# Side-chain edits in an antibody Fv modelled against TsaE

The target is the bacterial tRNA threonylcarbamoyladenosine biosynthesis protein TsaE: MKNGFFQVVSNRDAETFNWGKRLADFLKSGDVIALYGELGSGKTVFAQGVCAGLEVHDDVTSPTFTLIQEYRGRMPVFHFDFYRLTSEREVEDLDVFEYWTSEGISLVEWADRGESLLPEKRISVILDRFRENEKISIEKRLISIGGCVRKKLMACYRDCSGH

The starting Fv is: VH: QVQLQESGPGLVKPSQTLSLTCTVSGGSISDRLYNWSWIRQPPGKGLEWIGVIGLFGRTKYSPSLKSRVSISWDTSKNQFSLKLSSVTPADTAVYYCARSDVLKPGGTIDYWGQGTMVTVSS VL: QSALTQPPSVSGTPGQSVTISCAGANNNIGLINYVSWYQQLPGTAPKLMIYNVSKRPSGIPDRFSGSKSGNTASLTISGLQAEDEADYYCASRDSSNNWVFGTGTKLTVL

The two are predicted to dock like this:
Amino acid sequence: MKNGFFQVVSNRDAETFNWGKRLADFLKSGDVIALYGELGSGKTVFAQGVCAGLEVHDDVTSPTFTLIQEYRGRMPVFHFDFYRLTSEREVEDLDVFEYWTSEGISLVEWADRGESLLPEKRISVILDRFRENEKISIEKRLISIGGCVRKKLMACYRDCSGH
Amino acid sequence: QVQLQESGPGLVKPSQTLSLTCTVSGGSISDRLYNWSWIRQPPGKGLEWIGVIGLFGRTKYSPSLKSRVSISWDTSKNQFSLKLSSVTPADTAVYYCARSDVLKPGGTIDYWGQGTMVTVSS
Amino acid sequence: QSALTQPPSVSGTPGQSVTISCAGANNNIGLINYVSWYQQLPGTAPKLMIYNVSKRPSGIPDRFSGSKSGNTASLTISGLQAEDEADYYCASRDSSNNWVFGTGTKLTVL
């Protein structure tokens, strides 16, 4: 663990997906998952994993054509993409704060573009391309998970981690 | 004010490709806040969404038309275009281009072109 | 095809209130939380009247209002005027982010 974050190397998209899927077993209504990382870092793959664990059967893609996409699984899932934001004022009509208190799970891609809109108590997931011998891996990712996480989740992640 | 204007042939023969262009004025087609759609309405019938183009030139198409439709843009001319291949008389409709505001919930369609009638007939 | 169902027609007299419904057929219609309403006058393009269920764009009279209950969205027009005679469409997004238009309602002002 580093700065209270659990870290693991994901060797391919399927592993990134499965880490998201495992997270879903520990989520409760009102949880907000903030996803950080550059384009191609695996944010959407992780989000797809979370949705699969919540029994969402729709095709989950980044909501590039809207600010929010809603799915129904075991509970509602609110999938945000803040990529297009340059100012939080641009979403004054949306009432985003109501989503944090709703029944359901919020997945926020490009969370850094709307940082002040997010609740203080949130799960933070950081996805980076992994470096091996000073080269950036095509498929490997470093996944860091922290923030307001439950102890049972962190224990499960340690047990499932393979290095 | 943003204005949208459709242009293209009003008559297309069966099996040909329908090709329409929407010219946008009063705003930039590459503005990060907006998506640009094609929507059609057969005579006496309802509205049917065809597809959209948006940020980075990304497209999405109605599942019912996906195999026959292509949407592209030319940002230097401030235009986006529709191609619908292998047309039949069932593709006869008024074709609208439209803008949607991404930052409104659901991505509201706030501006429509006047529409252009396309008839598919021998 | 039947994702958003509207009555084929409604009618009213000047000054009356009428309500047009927009009912979902399945869980994809749970997205009626983002319903918008469009007015189409004869021979013209549609015009946005209501978005996000109940919000009016600038310039839309307050006699047009929107609401939802359960899996049904509603457009209410109070104080009917002859100029309100038009076709009305609801629209929303499905869970794959495709646009879905309602079946349409012809409003006749008697």

The site takes in TsaE loop residues from Asp58 to Leu67, the following strand through Arg72, the Tyr83–Thr86 loop and helical residues including Glu90, Leu94 and Tyr99. Binder residues carry the prefix H: (heavy) or L: (light), target residues carry none, and numbering is sequential along each chain. All structures and outcomes come from computational prediction, and nothing has been measured.

## The margins of the interface

The CDR-H1 edit H:p.Tyr34Trp ranks far worse than the starting design. The tyrosine only grazes Arg84, and with tryptophan the Fv cannot be placed reliably on the target. The larger ring may not fit at this point in the loop.

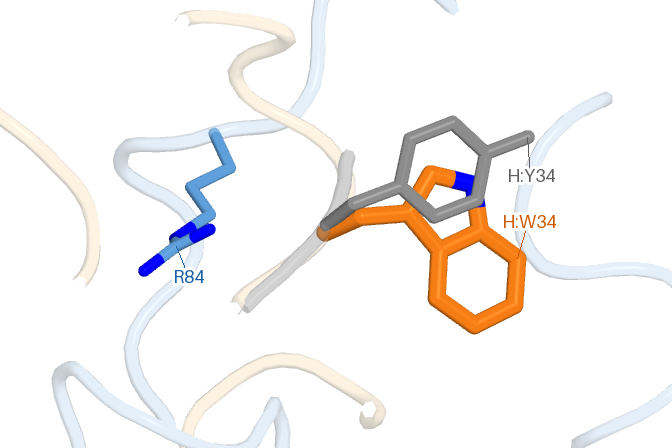
H:p.Tyr34Trp is overlaid on the earlier pose near Arg84, with the old side chain gray, the new one orange and the target blue. The close-ups each come from a single predicted structure, whose polar contacts are dashed; only those that persist from model to model count as bonds in the text.

Together, H:p.Thr59Arg in CDR-H2 and H:p.Gly107Leu in CDR-H3 score far below the start. The original residues lightly touch Phe65 and Thr66, respectively, and the variant has no dependable binding pose. Either added side chain could crowd its loop, but their effects cannot be separated.

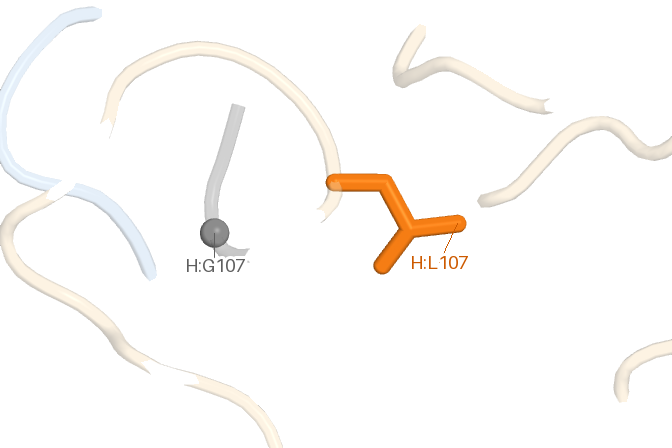
H:p.Gly107Leu is overlaid on the earlier pose, with no target residue near enough to draw.

The framework edit L:p.Tyr51Glu is expected to hurt binding relative to the start. The tyrosine has no consistent target contact, yet the pose becomes uncertain without it, so direct contacts do not explain the result.

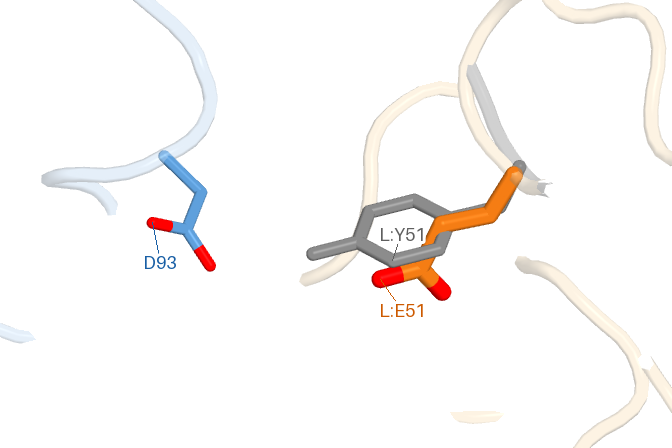
L:p.Tyr51Glu is overlaid on the earlier pose near Asp93.

## Around Phe65 and Thr66

With L:p.Arg93Leu in CDR-L3, predicted binding is greatly improved, and this variant becomes the running best. Arginine only brushes Phe65 and Thr66, whereas leucine rests against Thr66. Elsewhere, H:Pro105 gains contact with Ile68, L:Asn97 moves from Gln69 to Phe65, and a hydrogen bond from L:Ser96 to Asp59 appears as that from L:Ser95 to Asp58 disappears. A compact nonpolar side chain probably suits the threonine methyl group and neighbouring ring better than a long, charged one.

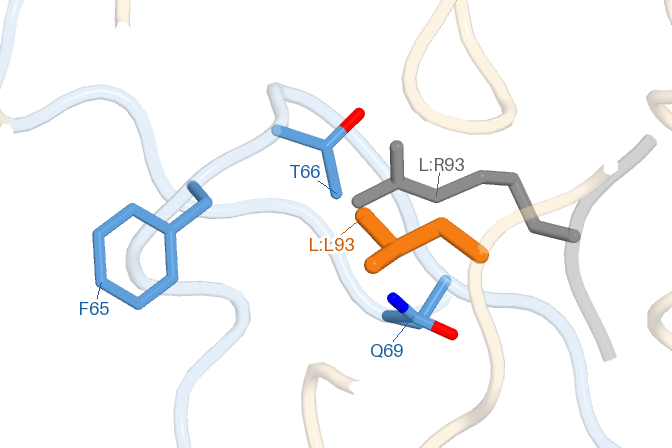
L:p.Arg93Leu is shown with Phe65, Thr66 and Gln69.

Combining H:p.Val52Ile in CDR-H2 with L:p.Gly30Ala in CDR-L1 leaves predicted binding essentially unchanged, and neither edit is kept. Isoleucine meets Phe65 as valine does, and alanine makes fuller contact with Glu70 than glycine. That gain may be offset as L:Asn33 loses its packing against Glu70 and L:Ser96 its bond to Asp59.

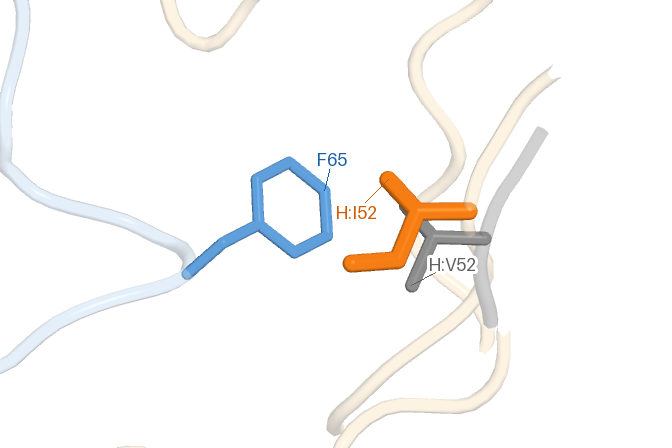
H:p.Val52Ile is shown beside Phe65.

The CDR-H1 pair H:p.Arg32Val and H:p.Asn35Ser ranks far worse than the running best. H:Arg32 forms a salt bridge with Glu90 and hydrogen bonds to Thr86 and the Arg84 backbone. Valine loses these, though it lies against Arg84 and retains the bond made by its own backbone. Serine gives up the asparagine's hydrogen bonds to Arg84 and the Phe65 backbone, and contacts in CDR-H3 rearrange. Both edits remove polar interactions, so both may contribute.

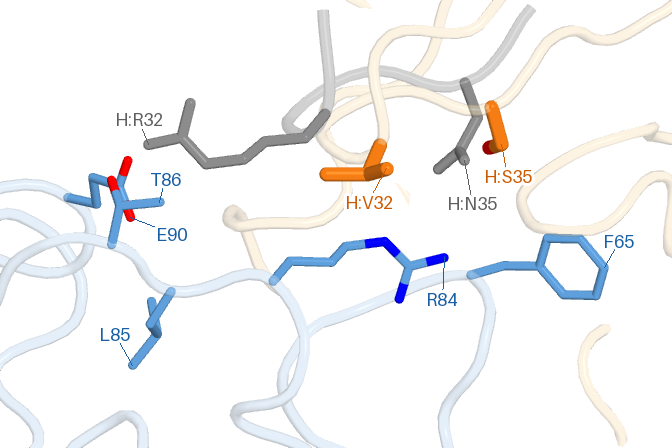
H:p.Arg32Val and H:p.Asn35Ser are shown with Phe65, Arg84, Thr86 and Glu90.

A variant carrying H:p.Arg58Ile in CDR-H2 and L:p.Asn97Glu in CDR-L3 scores above the running best, and both edits are carried forward. Like the arginine it replaces, H:Ile58 only skims Thr64 and Phe65. Whereas L:Asn97 contacts just Phe65, glutamate lies along Pro63, Thr64, Phe65 and Gln69 and hydrogen bonds to the backbone from Thr64 to Thr66. The bond from L:Ser95 to Asp58 also returns, while that from L:Ser96 to Asp59 goes. Glutamate's longer reach toward the backbone NH groups is a plausible cause of the gain, although neither edit is tested alone.

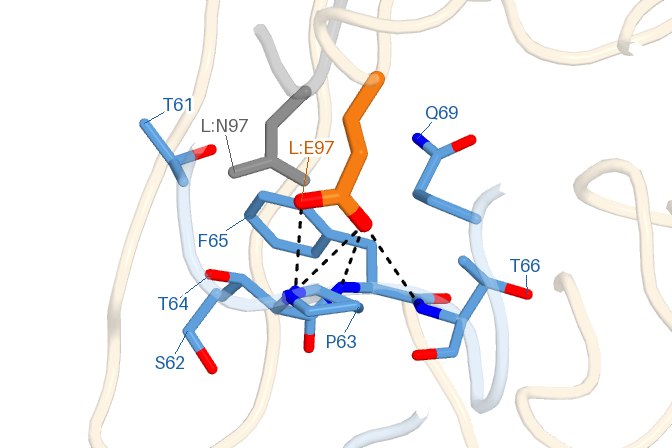
L:p.Asn97Glu is shown with the Thr61–Thr66 stretch and Gln69.

## The Arg84 loop and the Glu90 helix

Predicted binding is sharply reduced by H:p.Leu103Asn together with H:p.Pro105Tyr in CDR-H3. In the running best, leucine lies against Glu90 and proline against Ile68 and Leu94; the variant has no reliable placement. Lost nonpolar packing, lost proline rigidity or the tyrosine's bulk could each be responsible.

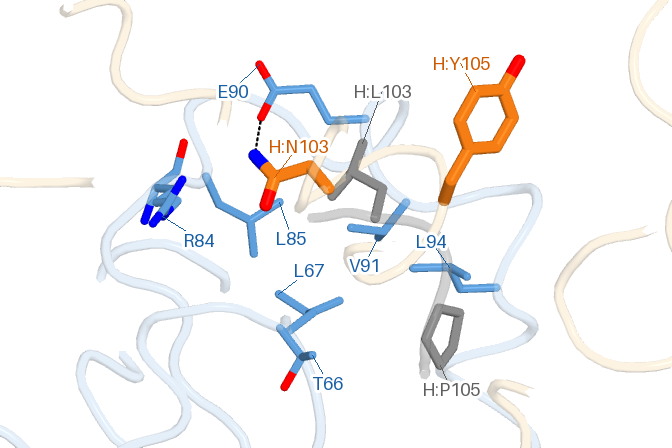
H:p.Leu103Asn and H:p.Pro105Tyr are shown with target residues including Leu67, Arg84, Glu90 and Leu94.

On its own, H:p.Arg32Val scores far below the running best. Its backbone still bonds to Arg84, but the side-chain interactions with Arg84, Thr86 and Glu90 vanish, with no change elsewhere. This isolates the value of the arginine, which probably lies in polar contacts that a short, nonpolar valine cannot make.

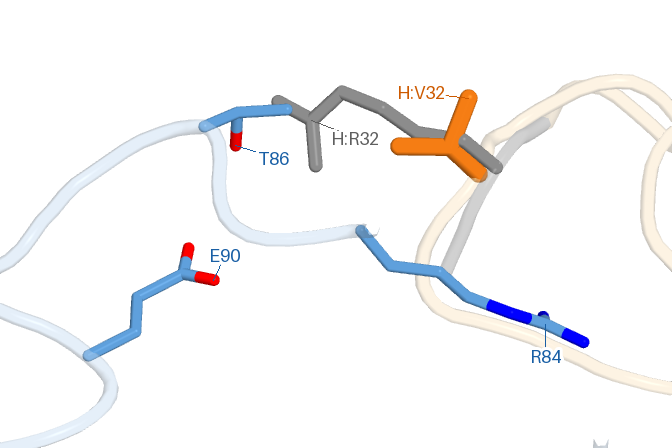
H:p.Arg32Val is shown with Arg84, Thr86 and Glu90.

Pairing H:p.Arg32Tyr with L:p.Ser95Phe in CDR-L3 is expected to hurt. Tyrosine keeps the backbone bond to Arg84 and still touches Thr86, but lacks the arginine's side-chain hydrogen bonds and salt bridge. Phenylalanine stays against Asp58 and Tyr71 without serine's hydrogen bond to Asp58. CDR-H3 also loses contact with Glu90 and Leu94. Aromatic packing appears not to compensate for these combined losses.

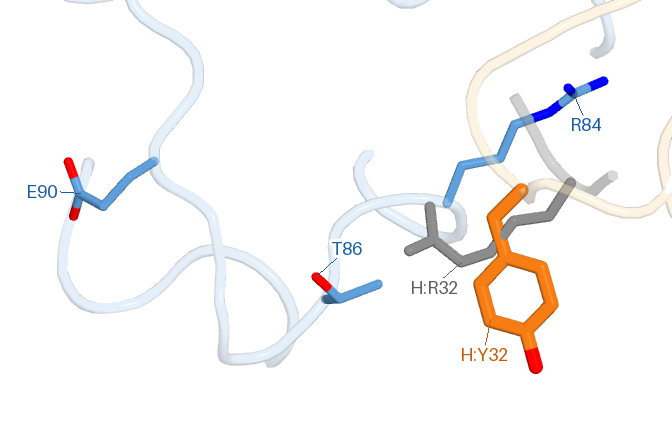
H:p.Arg32Tyr is shown with Arg84, Thr86 and Glu90.

H:p.Arg32Met with H:p.Phe56Leu in CDR-H2 ranks worse than the running best. Methionine reaches Tyr83 and preserves the backbone bond to Arg84, but has no charge to offer Glu90. Leucine loses the phenylalanine's contact with Tyr83, and H:Pro105 comes away from Leu94. The missing charge and the missing ring may both matter.

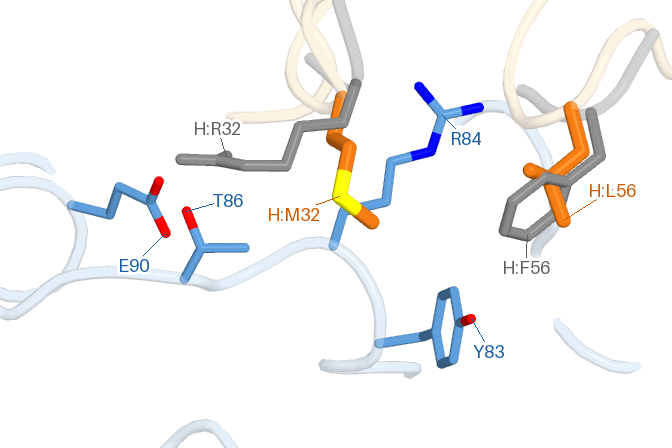
H:p.Arg32Met and H:p.Phe56Leu are shown with Tyr83, Arg84, Thr86 and Glu90.

## CDR-L3 and the heavy-chain loops

Predicted binding is reduced when H:p.Arg32Ser accompanies the reversion L:p.Glu97Asn. Of the arginine's contacts, serine retains only the backbone bond to Arg84, although neighbouring H:Leu33 now touches that residue. Asparagine keeps contact with Phe65 but loses the bonds to the Thr64–Thr66 backbone. Both side chains seem too short for the former partners, and the cost cannot be divided between them.

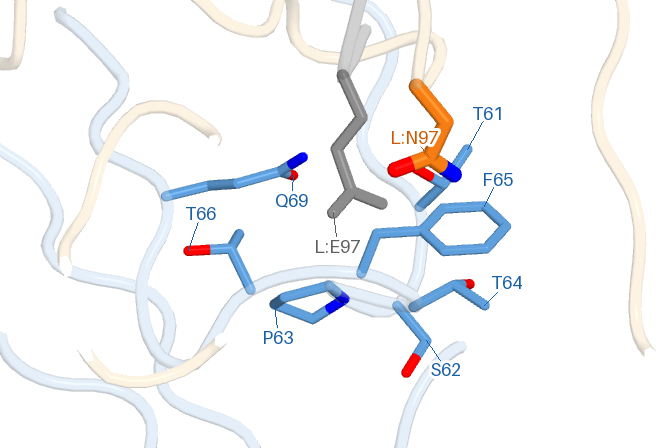
L:p.Glu97Asn is shown with the Thr61–Thr66 stretch and Gln69.

The combination of L:p.Asn27Lys in CDR-L1 and L:p.Asp94Gln in CDR-L3 ranks far worse than the running best. Contacts at the edited positions do not explain this: neither residue at L:27 engages the target consistently, and the L:94 backbone still bonds to Gln69. Among other shifts, H:Val102 loses its Thr66 contact and its backbone pairing with Leu67, and L:Ile29 leaves Arg72. An indirect effect on loop shape is possible.

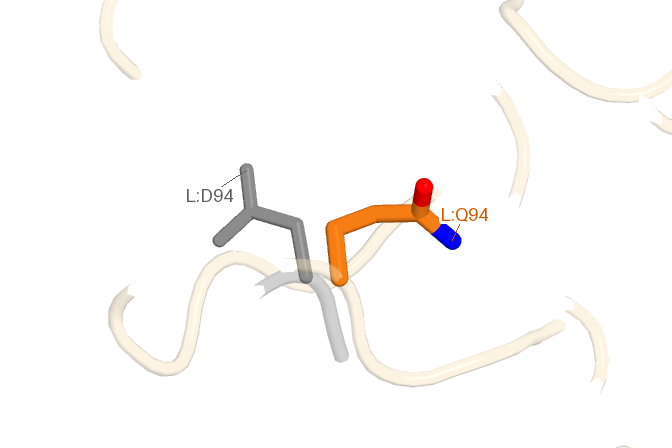
L:p.Asp94Gln is shown with no target residue near enough to draw.

In CDR-H2, H:p.Ile53Asn with H:p.Gly54Ser is expected to hurt greatly. Both original residues lie at the fringe of Phe65; serine now presses against it, while asparagine has no lasting target contact. H:Leu55 loses Tyr83 and Arg84, and L:Glu97 loses its bond to the Thr66 backbone. New contacts, including H:Phe56 with Arg84 and H:Ile58 with Thr64, suggest that the loop shifts without making up for the losses.

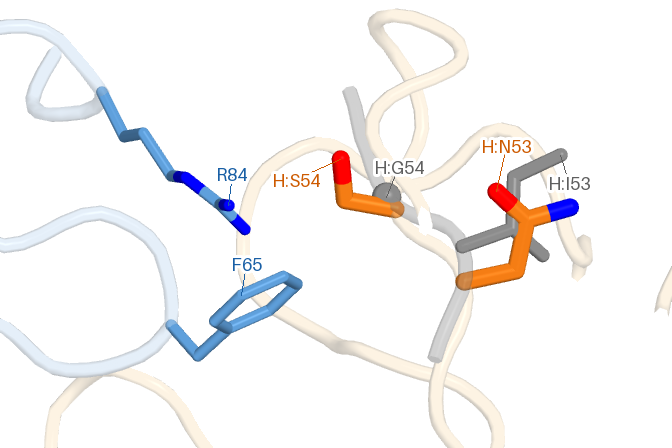
H:p.Ile53Asn and H:p.Gly54Ser are shown with Phe65 and Arg84.

The single edit H:p.Arg32His scores below the running best. Histidine preserves the hydrogen bonds to Arg84 and Thr86 and forms one to Glu90, but makes no salt bridge. Packing is also lost between H:Leu55 and Tyr83, H:Leu103 and Glu90, and H:Pro105 and Leu94. Histidine is shorter and mostly neutral, which suggests that arginine's reach and charge matter beyond hydrogen bonding.

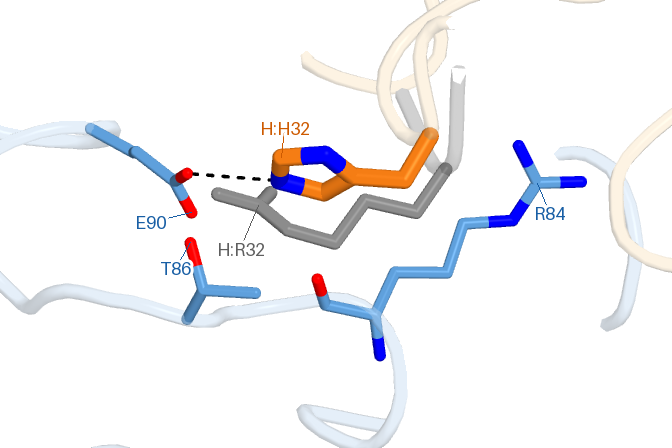
H:p.Arg32His is shown with Arg84, Thr86 and Glu90.

With L:p.Glu97Gln, predicted binding is about the same, and glutamate is retained. Glutamine still bonds to the Thr64 and Phe65 backbone and touches Pro63 and Gln69, while exchanging the Thr66 bond for bonds to Thr61 and the Ser62 backbone. Length and hydrogen bonding therefore appear more important here than negative charge.

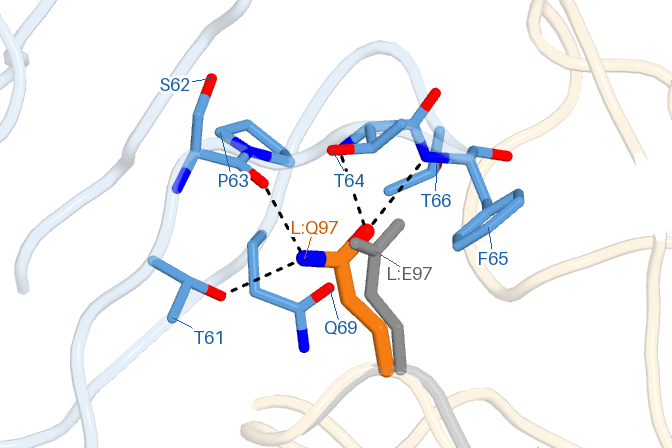
L:p.Glu97Gln is shown with the Thr61–Thr66 stretch and Gln69.

## The whole interface

The best design overall carries L:p.Arg93Leu, H:p.Arg58Ile and L:p.Asn97Glu. It ranks far better than the start, and its interface is predicted with confidence.

Its sequence is: VH: QVQLQESGPGLVKPSQTLSLTCTVSGGSISDRLYNWSWIRQPPGKGLEWIGVIGLFGITKYSPSLKSRVSISWDTSKNQFSLKLSSVTPADTAVYYCARSDVLKPGGTIDYWGQGTMVTVSS VL: QSALTQPPSVSGTPGQSVTISCAGANNNIGLINYVSWYQQLPGTAPKLMIYNVSKRPSGIPDRFSGSKSGNTASLTISGLQAEDEADYYCASLDSSENWVFGTGTKLTVL

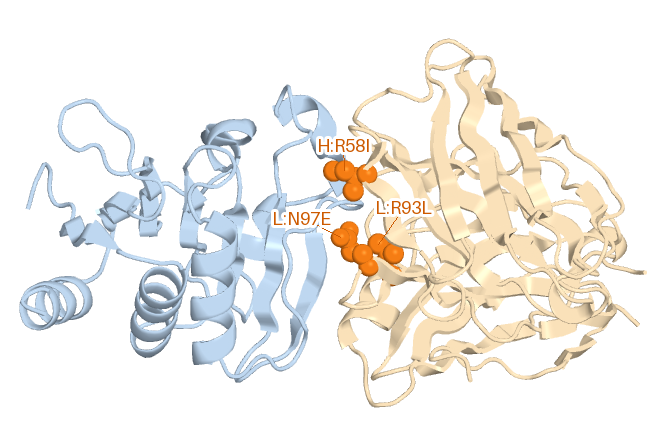
The final complex is shown with TsaE pale blue, the Fv pale orange and the side chains that differ from the start as orange spheres.

The predictions favor a binder that engages both the Phe65 loop and the Arg84–Glu90 region. At H:32 they favor arginine, the only residue tried there that forms a salt bridge with Glu90. Beside Thr66 they prefer nonpolar leucine to arginine at L:93. At L:97, glutamate and glutamine serve about equally, both being long enough to hydrogen bond to the target backbone, and H:52 accepts valine or isoleucine against Phe65.

Paired edits give less direct support for keeping polar H:Asn35 and L:Ser95, aromatic H:Phe56 against Tyr83, and nonpolar H:Leu103 and H:Pro105 against the helix. The predictions disfavor tryptophan at H:34, glutamate at L:51, and the combinations tried at H:59 and H:107, H:53 and H:54, and L:27 and L:94. Most of these positions have little direct contact with TsaE, so sparse contact alone does not mark a residue as safe to change.